The target was a BPTI/Kunitz domain-containing protein (protein 1) from the pearl oyster Pinctada maxima, possibly just one domain of it. Its site was a stretch of strands and nearby loops, with hydrophobic side chains bordered by charged ones.

Target sequence: KYPPGPIYPHRPIYPIQPVYPDHCPGVCYIACPNGNIHDRNGCPICRCRPDECTLPRKIGPCRASIPRYYFNFVTKRCELFFWGGCQPNKNNFETIYDCQGYCGYAERRYPYPYVKRTY

Starting design, a 66-residue helical minibinder: GPSERDQLGEKLFEELRRRMSGFSEEDFYDLYYEIYDDAKEQGVDFSDPKIQEAILEEVENRLREQ

The predicted pose of the binder on its target:
């Protein structure tokens, strides 16, 4: 159990407000085998996550270490990995924005619901 | 003395503080250690400035998602 304290893991002085399902617009629940894509606010939208986003990251046989992004299906977010430079699979994006546009933004994880704070 | 992981962590923590504010040292290191350890499993050269910058950007990405 963490004691309450003045922790501000945000850009300058603006607290990051949690946005959970109660702030999301009405959603379309298609039967998506890989789950729905989430927008930049962490809300599900009416689009299924493409199959490519379930592929494991593939470093490949070349020996470079090129920073790239892949969608981590366990954590449900785009994450950094270091691609070897050849023979990529389709879960390999040059920027985090390309990965997020194709596979979706991170599902919101917040340790506490949004409530009034007394910090 | 301090490990390579800790030395790089201190450098990157100070660099990130120059770029953004509003995050705790605890939040930074929780993310940094996870990202560093994963990069180490991939065999990267931590002395390479491009690798260091990529790691720093990933910590920033995760902080902004919170």
């Amino acid at each position: 159990k963490y004691p309450p304290g003045p922790i501000y893991p945000h850009r300058p002085i603006y607290p990051i407000q949690p946005v959970y399902p109660d702030h999301c617009p009405g959603v379309c629940y298609i039967a998506c085998p890989n789950g729905n894509i989430h927008d930049r606010n962490g809300c599900p939208i009416c689009r299924c996550r493409p199959d490519e986003c379930t592929l494991p990251r593939k470093i490949g046989p070349c020996r470079a270490s090129i920073p790239r992004y892949y969608f981590n299906f366990v954590t449900k977010r785009c994450e950094l990995f270091f691609w070897g430079g050849c023979q990529p699979n389709k879960n390999n994006f040059e920027t985090i924005y390309d990965c997020q546009g194709y596979c979706g933004y991170a599902e919101r994880r917040y340790p506490y619901p949004y409530v009034k704070r007394t910090y | 003395g301090p490990s390579e992981r800790d030395q790089l962590g201190e450098k990157l923590f100070e660099e990130l503080r120059r770029r953004m504010s509003g995050f705790s040292e605890e939040d930074f290191y929780d993310l940094y250690y996870e990202i560093y350890d994963d990069a180490k499993e991939q065999g990267v050269d931590f002395s390479d400035p491009k690798i260091q910058e990529a790691i720093l950007e990933e910590v920033e990405n995760r902080l902004r998602e919170q």

Every structure and binding outcome here was computed, not measured.

At the start, binder residues Ala39, Gln42, Val44, Ile51 and Ala54 gathered around target Phe82. Binder Asp38 paired with target Arg57, while the binder's third helix ran past target Leu80, Glu79, Arg77 and Ile96. Each trial edited the best design so far, called the baseline.

Trial 1 combined F13Y, I35V and K40R in the first two helices, where none of the old residues steadily touched the target. In predicted binding, this was a step backward from the baseline. The binder shifted, but the new residues made no lasting contacts that would explain the loss.

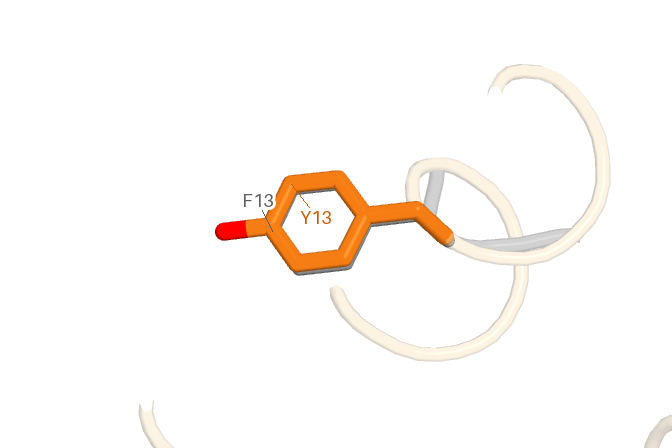
F13Y, with no target residue near enough to draw; close-ups show old side chains in gray, new ones in orange and target residues in blue. These views use one predicted model apiece and draw its polar contacts as dashes; some don't hold up in repeat predictions, and the text doesn't count them.

Trial 2 paired Q7E with K40R, both off the interface. The variant roughly tied with the baseline on predicted affinity and was not kept. Neither new residue engaged the target. A shifted pose added contacts with target Tyr2 and Pro3 but lost packing on Glu79 and Ala106, perhaps an even trade.

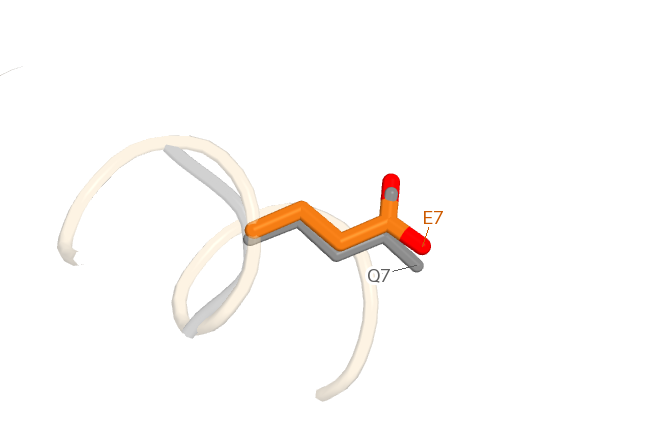
Q7E, with no target residue in drawing range.

Trial 3 made F23Y, D38F and Q42Y. Binder Phe23 had no steady partner, Asp38 formed the salt bridge to target Arg57, and Gln42 lay against target Ile59, Phe81 and Phe82, hydrogen-bonding to the Phe82 backbone. The variant was expected to bind far less avidly than the baseline. It could not be placed reliably, possibly because aromatic rings could not reproduce those polar interactions.

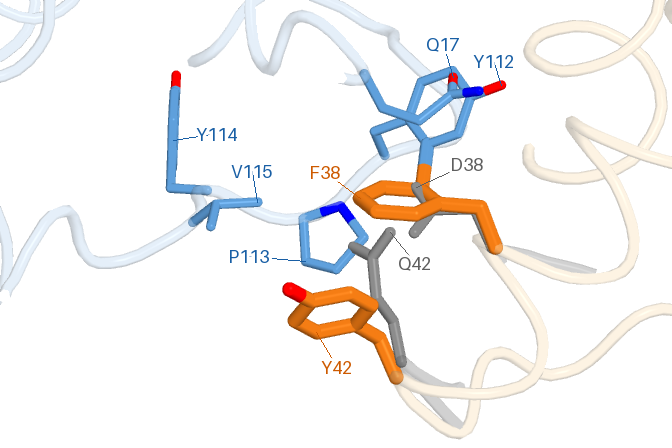
Q42Y and D38F, with target residues including Gln17, Tyr112 and Tyr114.

Trial 4 introduced F13Y, E26D and Y32F at positions lacking steady target contact. The set was slightly favorable for modelled binding and became the baseline. The pose moved while the new residues stayed off the interface, leaving the small gain unexplained.

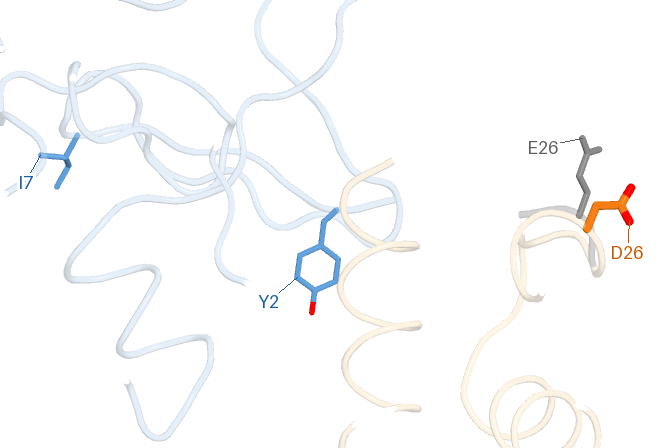
E26D, with target Tyr2 and Ile7.

Trial 5 returned to I35V and K40R, at second-helix positions with no stable target partner. The variant probably had reduced predicted binding and was dropped. Neither new residue found a partner, though binder Gly22 gained a backbone hydrogen bond to target Tyr14 and binder Ala54 left target Phe82. The smaller valine may have supported the helix less well, but it was never tested alone.

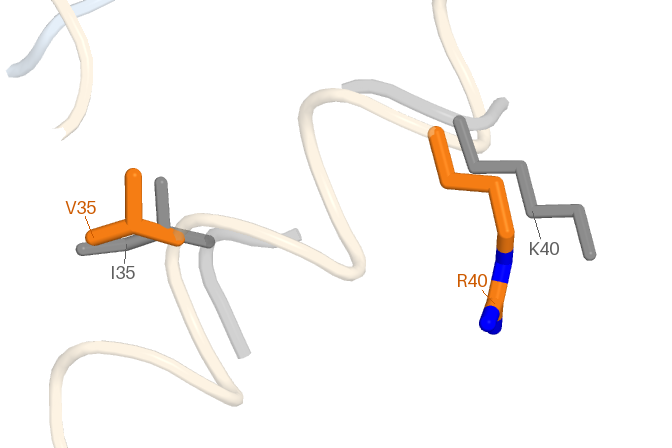
I35V and K40R, with no target residue close enough to show.

Trial 6 made G1S and D6E near the binder's amino terminus, outside the interface. In computed binding, the pair was an improvement, and it entered the baseline. Neither new residue held the target, and the shifted pose actually lost the salt bridge from binder Arg62 to target Glu79, so the contacts did not account for the gain.

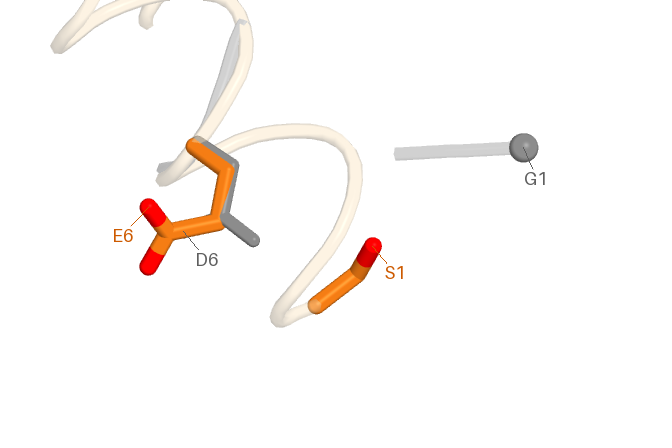
G1S and D6E, with no target residue in drawing range.

Trial 7 combined D38Y, Q42L and N61Y, replacing the binder's partners for target Arg57, the Phe82 patch and Ile96, respectively. Against the baseline, the variant lost heavily on predicted affinity. No dependable pose emerged. As in trial 3, added hydrophobic surface seemed a poor substitute for specific polar bonds.

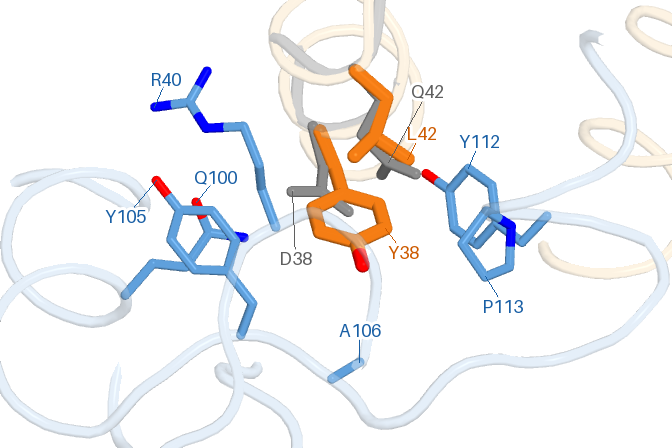
Q42L and D38Y, with target residues including Arg40, Gln100 and Tyr105.

Trial 8 paired Q42L with I51F. Binder Gln42 and Ile51 both rested on target Phe82, the glutamine also bonding to its backbone. The variant was predicted to bind far less avidly than the baseline, and its placement was uncertain. Leucine's side chain cannot hydrogen-bond, and phenylalanine might have crowded the patch; either could have contributed.

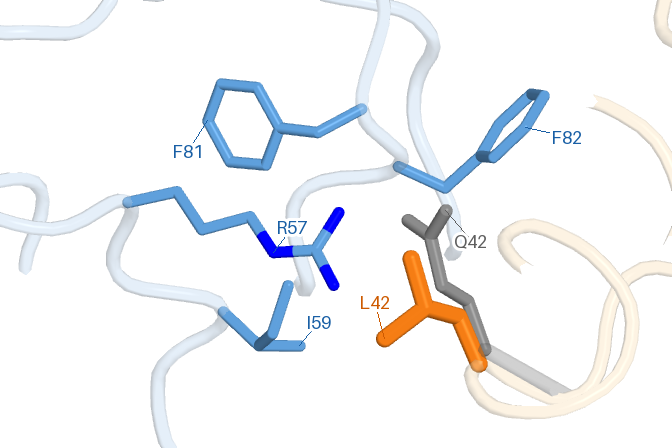
Q42L, with target Arg57, Ile59, Phe81 and Phe82.

Trial 9 put K50F, N61E and E65Y in the third helix, where the old residues respectively grazed target Pro67 and lay against Ile96 and Ala106. The set was unfavorable for modelled binding. Binder Phe50 found no steady partner, Glu61 kept target Ile96 and hydrogen-bonded to Gln100, and binder Tyr65 touched target Ala106 and Arg108. The binder shifted and recovered its Arg62 salt bridge, but its Ala54 left target Phe82. That central loss may have outweighed the peripheral gains.

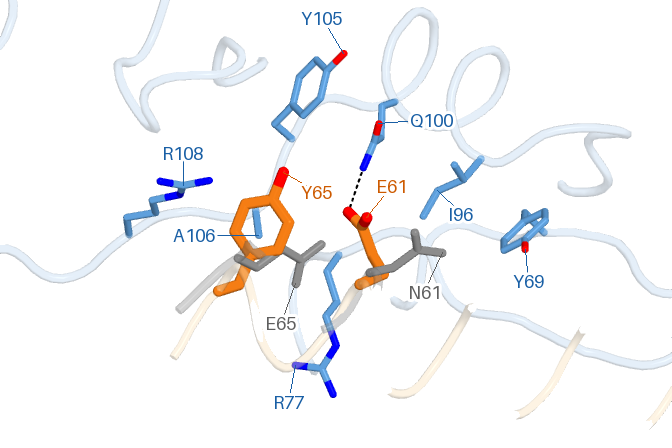
E65Y and N61E, with target residues including Ile96, Gln100, Ala106 and Arg108.

Trial 10 made D38M, Q42D and E58A. Binder Asp38 and Gln42 held target Arg57 and the Phe82 patch, while binder Glu58 lay against target Glu79 and Leu80, bonding to the latter's backbone. The variant showed greatly reduced predicted binding. It docked differently, with Met38 on target Val74, Thr75 and Pro111, binder Asp42 paired with target Lys76 and Arg109, and binder Ala58 making only glancing contacts. Removing several polar anchors together probably undid the original arrangement.

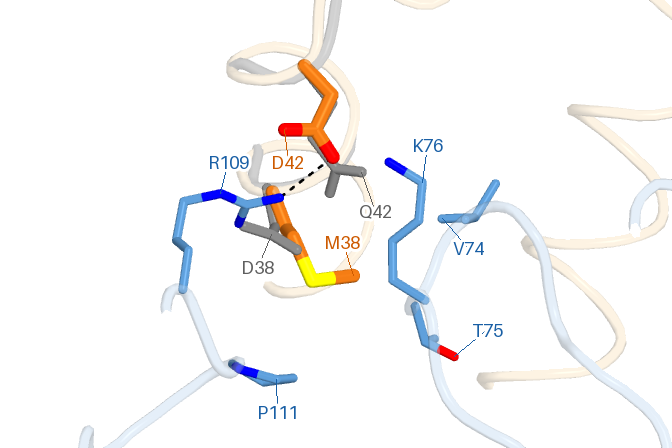
Q42D and D38M, with target Val74, Thr75, Lys76, Arg109 and Pro111.

Trial 11 combined the reversion E6D with E60R; neither glutamate had steadily touched the target. In predicted binding, this improved on the baseline, and both edits were carried forward. The new residues also stayed off the interface, but the pose shifted and binder Arg62 regained its salt bridge to target Glu79. Reversing a charge on this acidic binder may have helped, although neither edit was isolated.

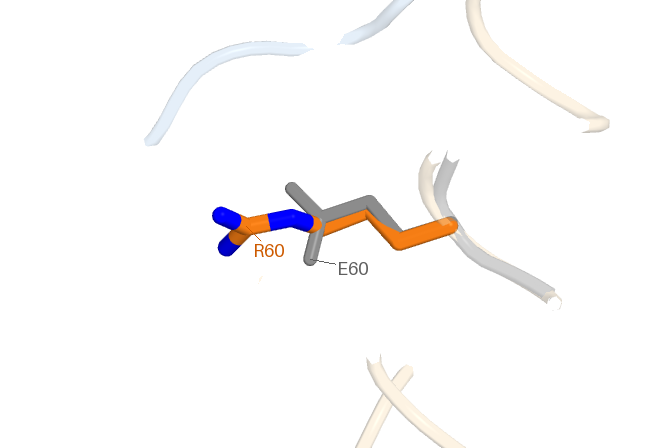
E60R, with no target residue near enough to draw.

Trial 12 made M20F and S21N in a loop outside the interface, plus D38A at the partner of target Arg57. Against the baseline, the variant lost badly on computed affinity. It adopted another pose, with Ala38 on target Pro67 and the edited loop residues still unengaged. Losing the salt bridge was a plausible cause, since alanine carries no charge.

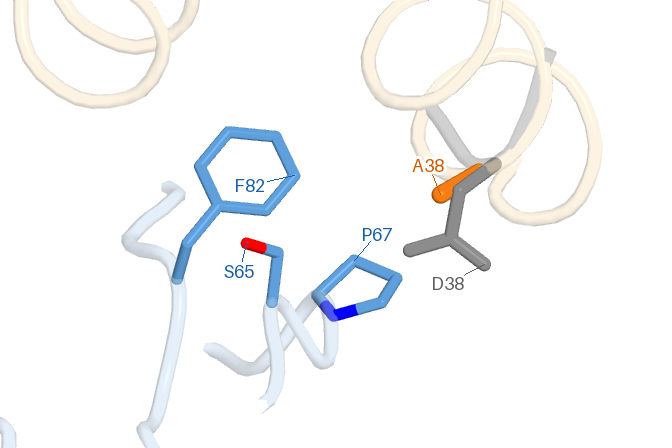
D38A, with target Ser65, Pro67 and Phe82.

Trial 13 paired D38I with E58N, replacing the acids that held target Arg57 and the Glu79–Leu80 stretch. The variant was expected to bind much less avidly than the baseline. Binder Ile38 only brushed target Arg57, and binder Asn58 touched target Leu80 without the backbone bond. The shifted binder gained contacts with target Ser65 and Leu80 but lost some with Glu79, Phe81 and Phe82. Isoleucine lacked the charge, and asparagine perhaps the reach, to preserve the anchors.

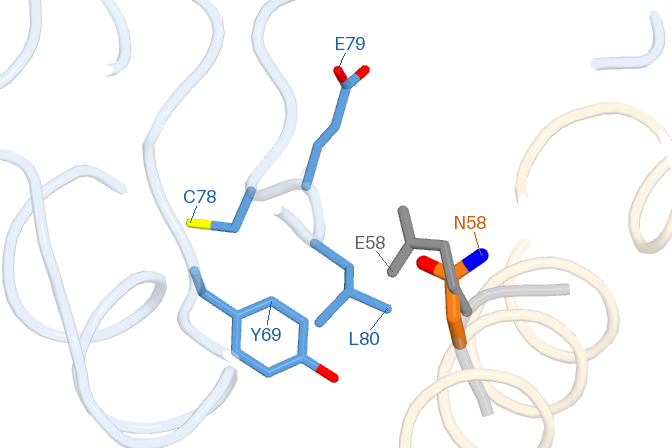
E58N, with target Tyr69, Cys78, Glu79 and Leu80.

Trial 14 made Q42A and V44F, both at residues resting on target Phe82. The pair was strongly unfavorable for predicted binding, and no reliable pose was found. Alanine could not supply glutamine's hydrogen bond, and a ring at binder position 44 may have been too bulky.

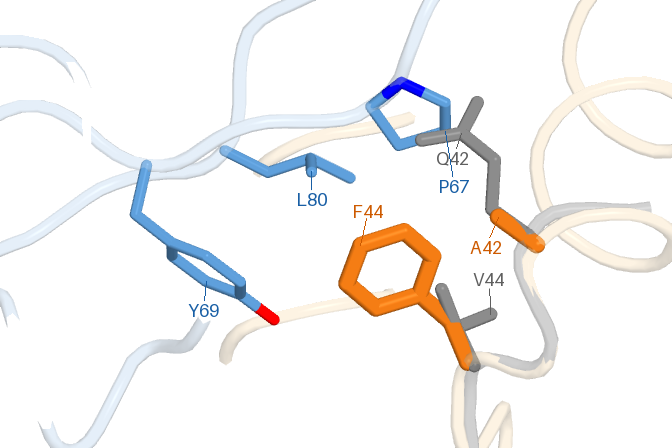
Q42A and V44F, with target Pro67, Tyr69 and Leu80.

Trial 15 combined S21N, off the interface, with Q42D, at the partner of target Ile59, Phe81 and Phe82. The variant showed sharply reduced modelled binding. Binder Asn21 stayed unengaged, while Asp42 kept target Ile59 and Phe82, including the backbone bond, but lost Phe81 and paired with Arg57. In the shifted pose, binder Asp38 lost its salt bridge and Glu58 its backbone bond, though contacts with target Lys1 appeared. The new acid may have competed with binder Asp38, so keeping the hydrogen bond was apparently not enough.

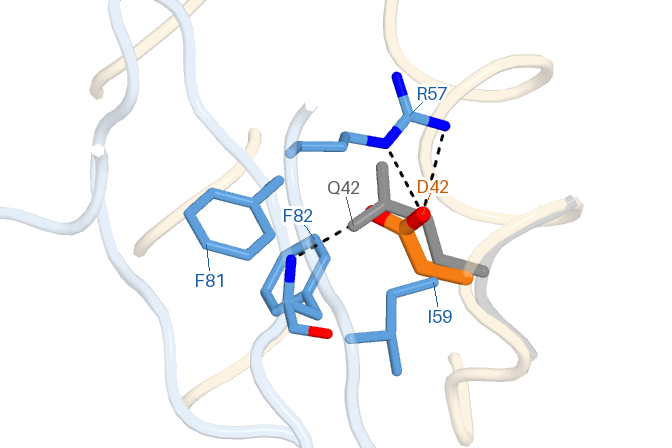
Q42D, with target Arg57, Ile59, Phe81 and Phe82.

Trial 16 made R19V, G43S and N61I. Binder Arg19 had no steady partner, Gly43 skimmed target Ser65, and binder Asn61 rested on target Ile96. In predicted binding, this was a large step backward, with no trustworthy pose to interpret. The loop may have needed glycine's flexibility, or the beta-branched valine and isoleucine may have weakened their helices.

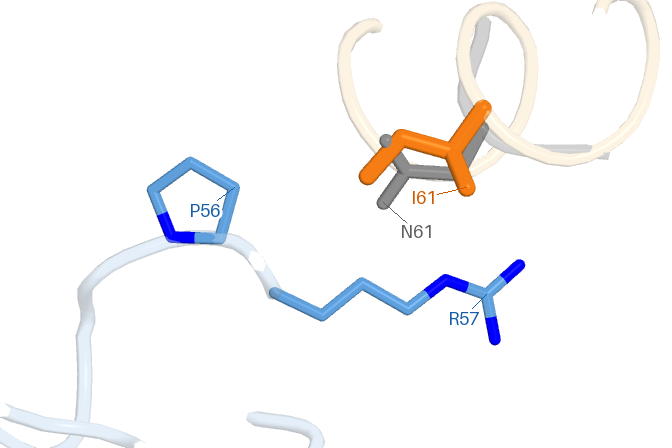
N61I, with target Pro56 and Arg57.

The best design came from trial 11. It carried G1S, F13Y, E26D, Y32F and E60R, and was predicted to bind far better than the start.

Final sequence: SPSERDQLGEKLYEELRRRMSGFSEDDFYDLFYEIYDDAKEQGVDFSDPKIQEAILEEVRNRLREQ

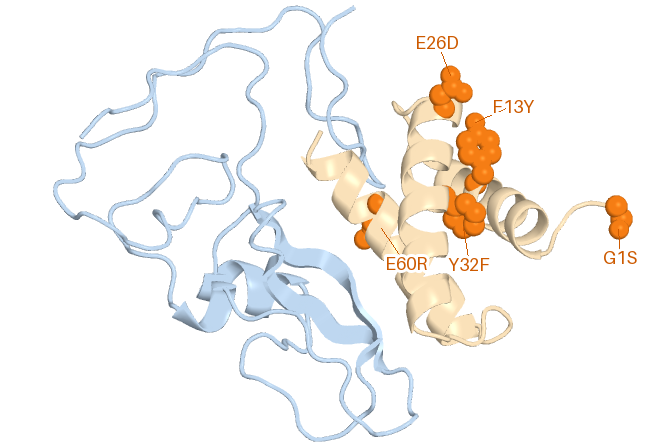
The final complex, with the target pale blue, the binder pale orange and side chains differing from the start as orange spheres.

For this target, the predictions favored small or aliphatic side chains at binder positions 39, 44, 51 and 54 around target Phe82, with Gln42 providing both packing and a backbone hydrogen bond. They also favored binder Asp38 facing target Arg57, binder Glu58 reaching the target's Leu80 backbone, and binder Asn61 against target Ile96. Binder Arg62 and Glu65 paired with target Glu79 and Arg77, though the Arg62 bridge did not consistently track improvement.

Every variant that changed binder position 38, 42, 58 or 61 fared worse, albeit always with other edits present. The predictions therefore argued against removing the charge at 38, shortening 42 or 58, or substituting hydrophobic residues for these polar contacts. The predicted gains all came from edits outside the interface that left this core in place.